# Fitting a nanobody to dihydrodipicolinate reductase

The surface this nanobody covers, on dihydrodipicolinate reductase from Rhodobacterales, combines a helix, neighbouring strands and the loops around them. It offers greasy side chains to pack against and charged ones to pair with. All the structures and binding effects here come from evaluating computer-built interfaces, and none is measured.

Target sequence: MKLSGFLKALAVGITLTVPAMAQQVGRITSEEVFRAYALNRLWLADGGQVEIFADGRLRADWGGRILNAQWQWDAQRQMMCREGDFDGAARPYECQIISLTETGMSISRFEGRGPTFRFVEAVE

Starting nanobody: QVQLVESGGGSAQPGGSLRLSCAVSGSGASIYVIGWFRQAPGKQRELVARISVADGSTNYADSVKGRFTISRDNGWNTVYLQSNSLKPEDSAVYYCNVIAWNYPSGELEVYWGQGTQVTVSS

Numbering runs sequentially along each chain and follows no antibody scheme. Each mutant is made from the running best and compared with it, and the mutations are always in the nanobody.

## CDR1 and CDR3 along the strand and helix

The first mutant combines I99→V and W101→D in CDR3. I99 rests against A36 and Y37 of the target helix, while W101 lies over the target's strand residue G26.

The pair ranks far worse, and the model cannot place the nanobody reliably. Valine shortens a hydrophobic contact, and aspartate puts a charge where a flat ring covered the strand. Either could be responsible.

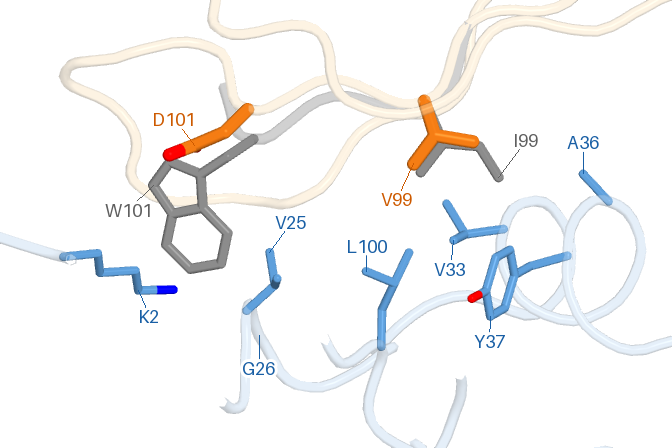
I99→V and W101→D overlaid on the earlier pose near target G26, A36 and Y37, with old side chains gray, new ones orange and target residues blue. Here and below, any dashes link polar atoms that lie close in one sampled model; only those that persist from model to model count as bonds in the text.

Next come Y32→T in CDR1 and E109→M in CDR3. The tyrosine packs against target V25, and the glutamate only grazes target V33.

This mutant is less likely to bind, by the model. T32 still reaches V25 and M109 remains marginal, but the nanobody's I99 loses contact with target A36. A smaller residue at 32 may support the interface less well, though the mutations cannot be separated.

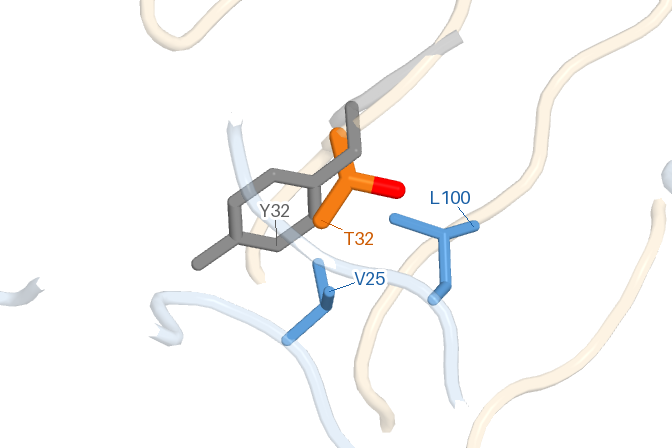
Y32→T beside target V25 and L100.

Another mutant replaces that same V25-facing tyrosine, Y32→R, and adds N97→D at a CDR3 residue that brushes target A36.

The ranking hardly moves, so the starting design stays. R32 keeps the V25 contact and forms a salt bridge with target E102, while D97 has no lasting partner. Arginine's long stem can plausibly stand in for a ring.

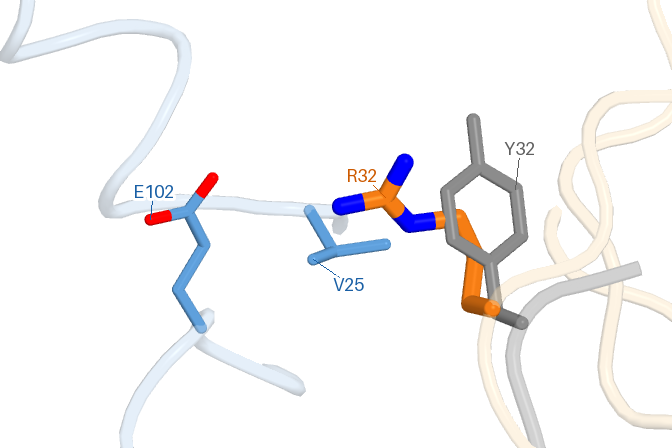
Y32→R with target V25 and E102.

Y32→S, on its own, swaps the ring on target V25 for a small hydroxyl-bearing side chain.

The calculation strongly disfavors it and finds no dependable binding arrangement. Serine probably has too little bulk to cover the valine.

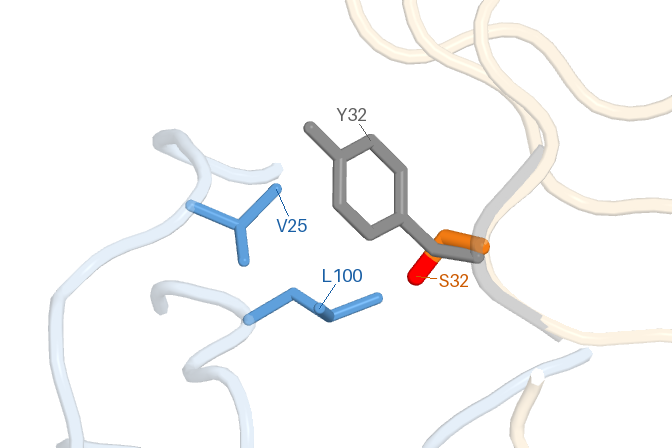
Y32→S overlaid on the earlier pose, near target V25 and L100.

## The polar contacts of CDR2 and CDR3

R50→Q and E107→F arrive together. In CDR2, R50 packs against target Y37, hydrogen-bonds to its backbone and forms a salt bridge with target E121, although it also sits near the like charge of target R41. In CDR3, E107 hydrogen-bonds to target T29.

The mutant is much less likely to bind, by the model, and its placement is uncertain. Polar contacts are altered at separate sites, so this result alone cannot assign the blame.

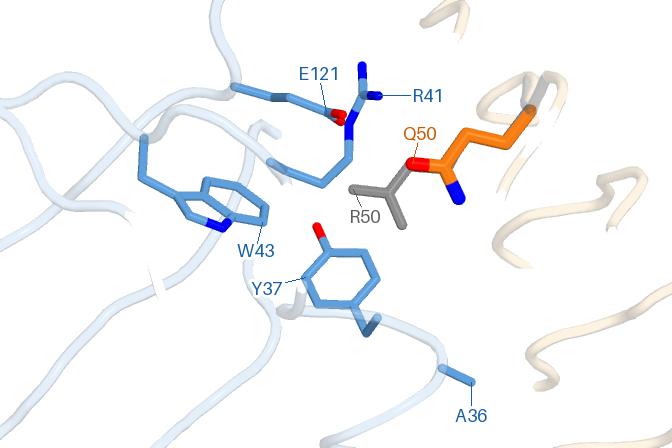
R50→Q overlaid on the earlier pose, among target Y37, R41 and E121.

E107→K reverses the charge of the residue that hydrogen-bonds to target T29.

It ranks better and becomes the running best. K107 makes only glancing contact with T29, but the nanobody shifts and its L108 gains packing against target I28. The benefit may come from that reseating, or from removing a negative charge near the acidic start of the target helix. The original hydrogen bond appears dispensable.

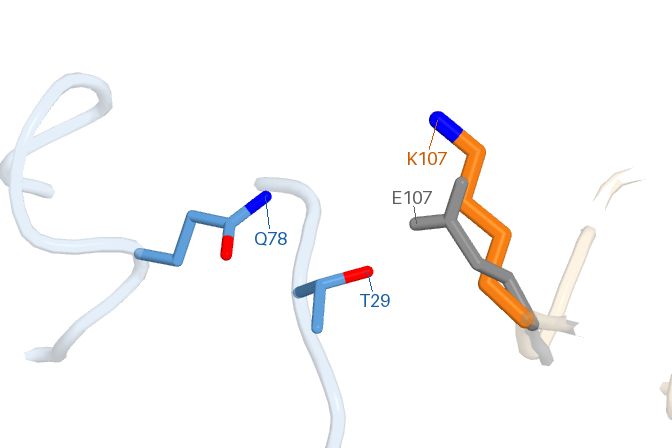
E107→K with target T29 and Q78.

With K107 in place, A54→K lengthens a CDR2 residue that just skims target E102.

The mutation is predicted to destabilize the complex. K54 does form a salt bridge with E102, but the nanobody's framework residue F37 comes away from target A36. An exposed ion pair competes with water and may be worth less than the packing lost.

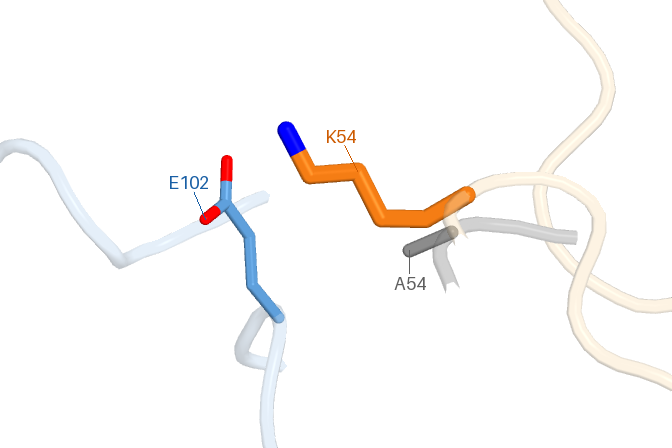
A54→K next to target E102.

The next mutant pairs R50→L with N97→F. It replaces the arginine that engages target Y37 and E121, along with the asparagine at the fringe of target A36.

The calculation is roughly indifferent, and neither mutation is kept. In a shifted pose, L50 packs against target R41, while F97 scarcely reaches A36. New packing and relief from the neighbouring positive charges may offset the arginine's lost bonds, though F97 could also play a part.

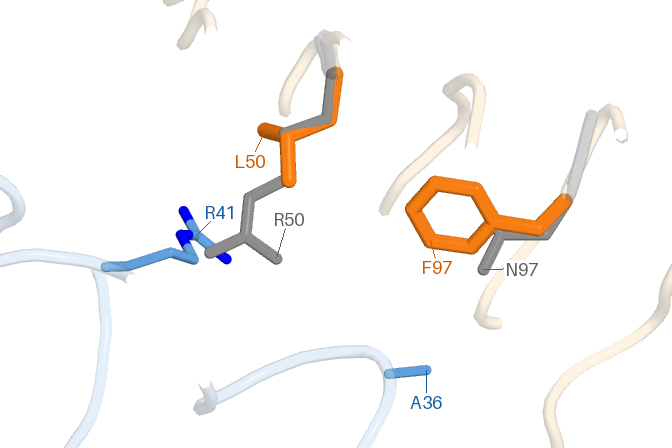
R50→L and N97→F near target A36 and R41, with the old binder overlaid on the new pose.

## Around L100 and the helix face

L108→F enlarges a CDR3 side chain nestled against target G26, I28 and L100.

It ranks far worse. F108 retains G26 and L100, loses I28 and reaches target R27 and V33, while the pose moves. The nanobody's R50 gives up its packing and backbone hydrogen bond with target Y37, and takes over from the nanobody's L47 against target R41. The ring seems to fit only by displacing contacts elsewhere.

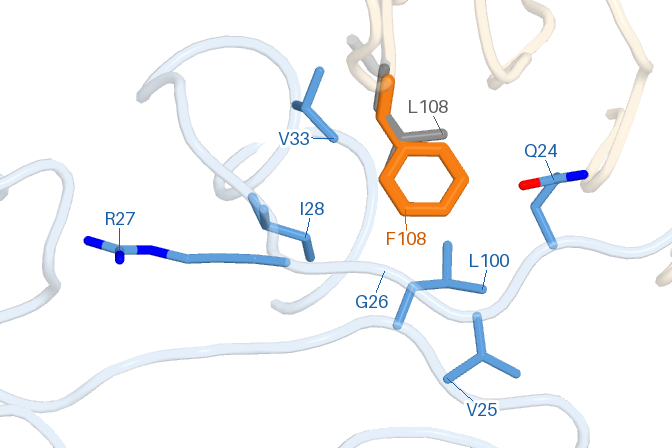
L108→F among target G26, R27, I28, V33 and L100.

I99→T changes only the isoleucine that sits on target A36 and Y37.

The model makes binding much less likely and settles on no convincing pose. Threonine keeps the branched shape but is shorter and more polar. This patch probably needs isoleucine's full hydrophobic surface, which also fits the earlier valine-containing mutant.

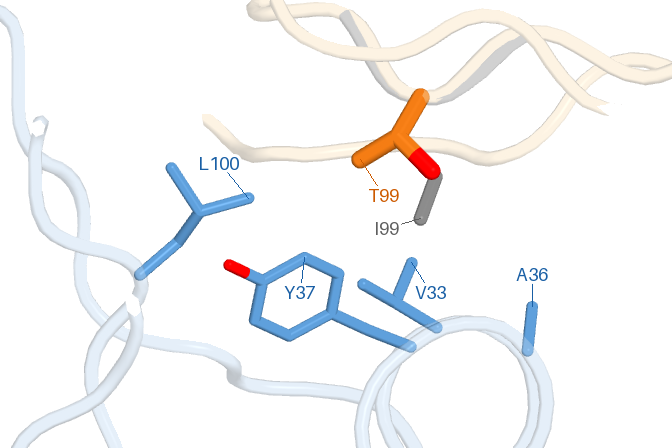
I99→T overlaid on the earlier pose, facing target V33, A36 and Y37.

R50→Q now appears alone, at the position that contacts target Y37 and E121.

It is heavily disfavored by the calculation, again with no trustworthy pose. Glutamine at 50 could therefore account for the earlier result with E107→F. Yet the leucine-containing mutant held level, so the charge itself may be optional. Glutamine perhaps supplies neither arginine's ion pair nor leucine's greasy packing.

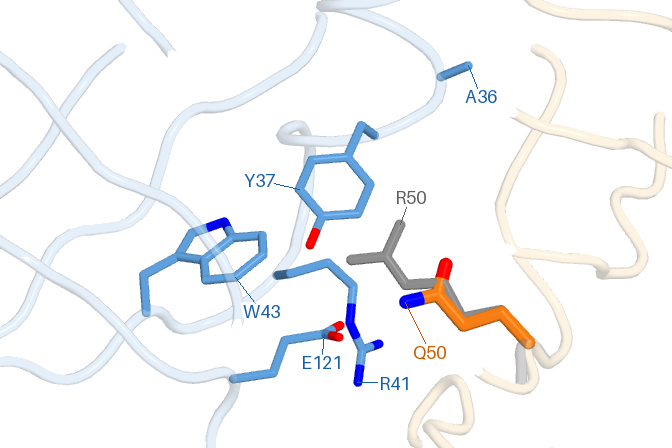
R50→Q overlaid on the earlier pose, with target A36, Y37, R41, W43 and E121.

I99→E and K107→S then alter the isoleucine on target A36 and Y37 and the lysine that lightly touches target T29.

Together they are predicted to destabilize the complex severely, leaving its geometry unresolved. A carboxylate against a nonpolar helix face is the likelier cause, given the threonine result, but the serine's share is unknown.

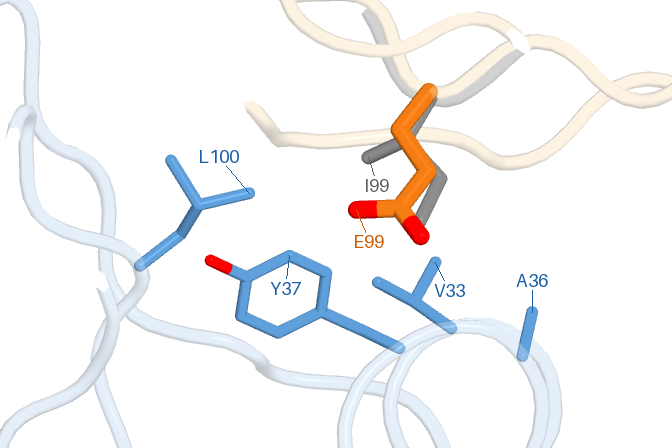
I99→E overlaid on the earlier pose, near target V33, A36 and Y37.

## Either side of Y37

S52→R puts a long, positive side chain at a CDR2 position with no consistent target contact.

The calculation favors it, and R52 joins K107 in the running best. The arginine hydrogen-bonds to target Y37, packs against Y37 and T103, and forms a salt bridge with target E121. It likely helps by filling unused space with both packing and polar bonds, without costing an existing contact.

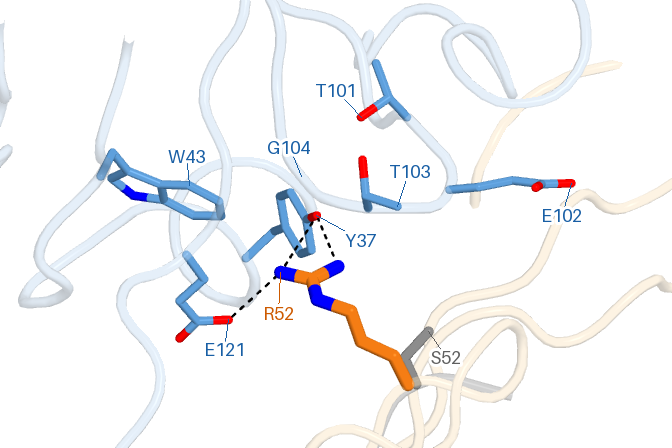
S52→R among target Y37, T103 and E121.

N97→D returns as a single mutation, at the asparagine that brushes target A36.

It ranks about the same and is not carried forward. D97 finds no stable partner, the pose shifts, and the nanobody's Y32 leaves target V25. The contacts do not explain why that loss costs so little, but every mutant at 97 has held level, suggesting a tolerant position.

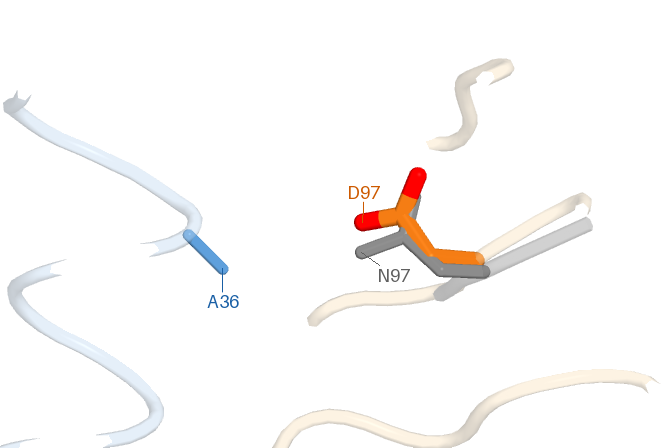
N97→D beside target A36.

Y32→H and V33→I change adjacent CDR1 residues, which pack against target V25 and Y37 respectively.

The pair is predicted to stabilize the complex and becomes the running best. H32 touches both V25 and L100 of the target. I33 stays on target Y37, while the nanobody's R52 stops packing against that ring but keeps its hydrogen bond. A compact ring and a slightly larger aliphatic neighbour may fit more snugly, though neither can be credited alone.

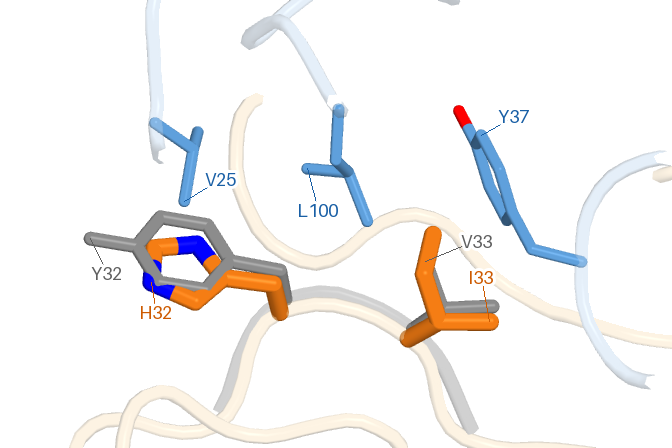
Y32→H and V33→I against target V25, Y37 and L100.

## What this surface asks for

The overall best carries Y32→H, V33→I, S52→R and E107→K. It ranks far better than the starting nanobody, and its interface is modelled with confidence.

Final nanobody: QVQLVESGGGSAQPGGSLRLSCAVSGSGASIHIIGWFRQAPGKQRELVARIRVADGSTNYADSVKGRFTISRDNGWNTVYLQSNSLKPEDSAVYYCNVIAWNYPSGKLEVYWGQGTQVTVSS

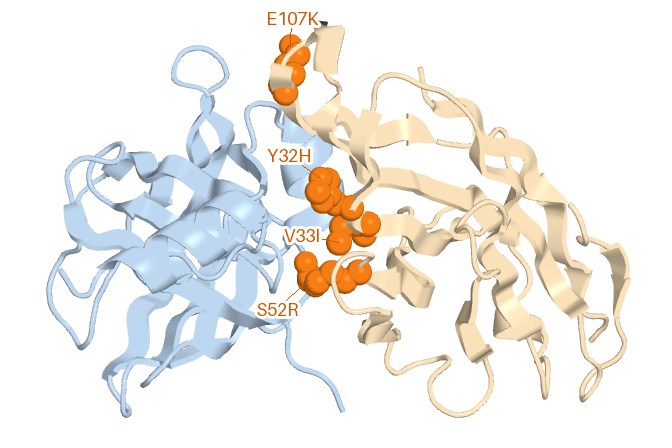
The final complex, with the target pale blue, the nanobody pale orange and side chains that differ from the start as orange spheres.

The predictions favor hydrophobic cover for the target helix, with nanobody I99 on A36 and Y37 and an aliphatic residue at 33 on Y37. Along the target strands, they favor leucine at 108 against G26, I28 and L100, and a ring or long side chain at 32 over V25. Nanobody W101 also covers target G26, although its contribution is never isolated.

On the polar side, they favor arginines at nanobody positions 50 and 52, both engaging target Y37 and E121, with leucine a possible alternative at 50. Lysine is preferred to glutamate at 107, and 97 appears permissive.

The choices to avoid, by the model, are small polar residues at 32, shorter or polar ones at 99, glutamine at 50 and phenylalanine at 108. Salt bridges to target E102 bring no predicted gain in the mutants that form them. New contacts look most useful when they leave the packing on the target helix intact.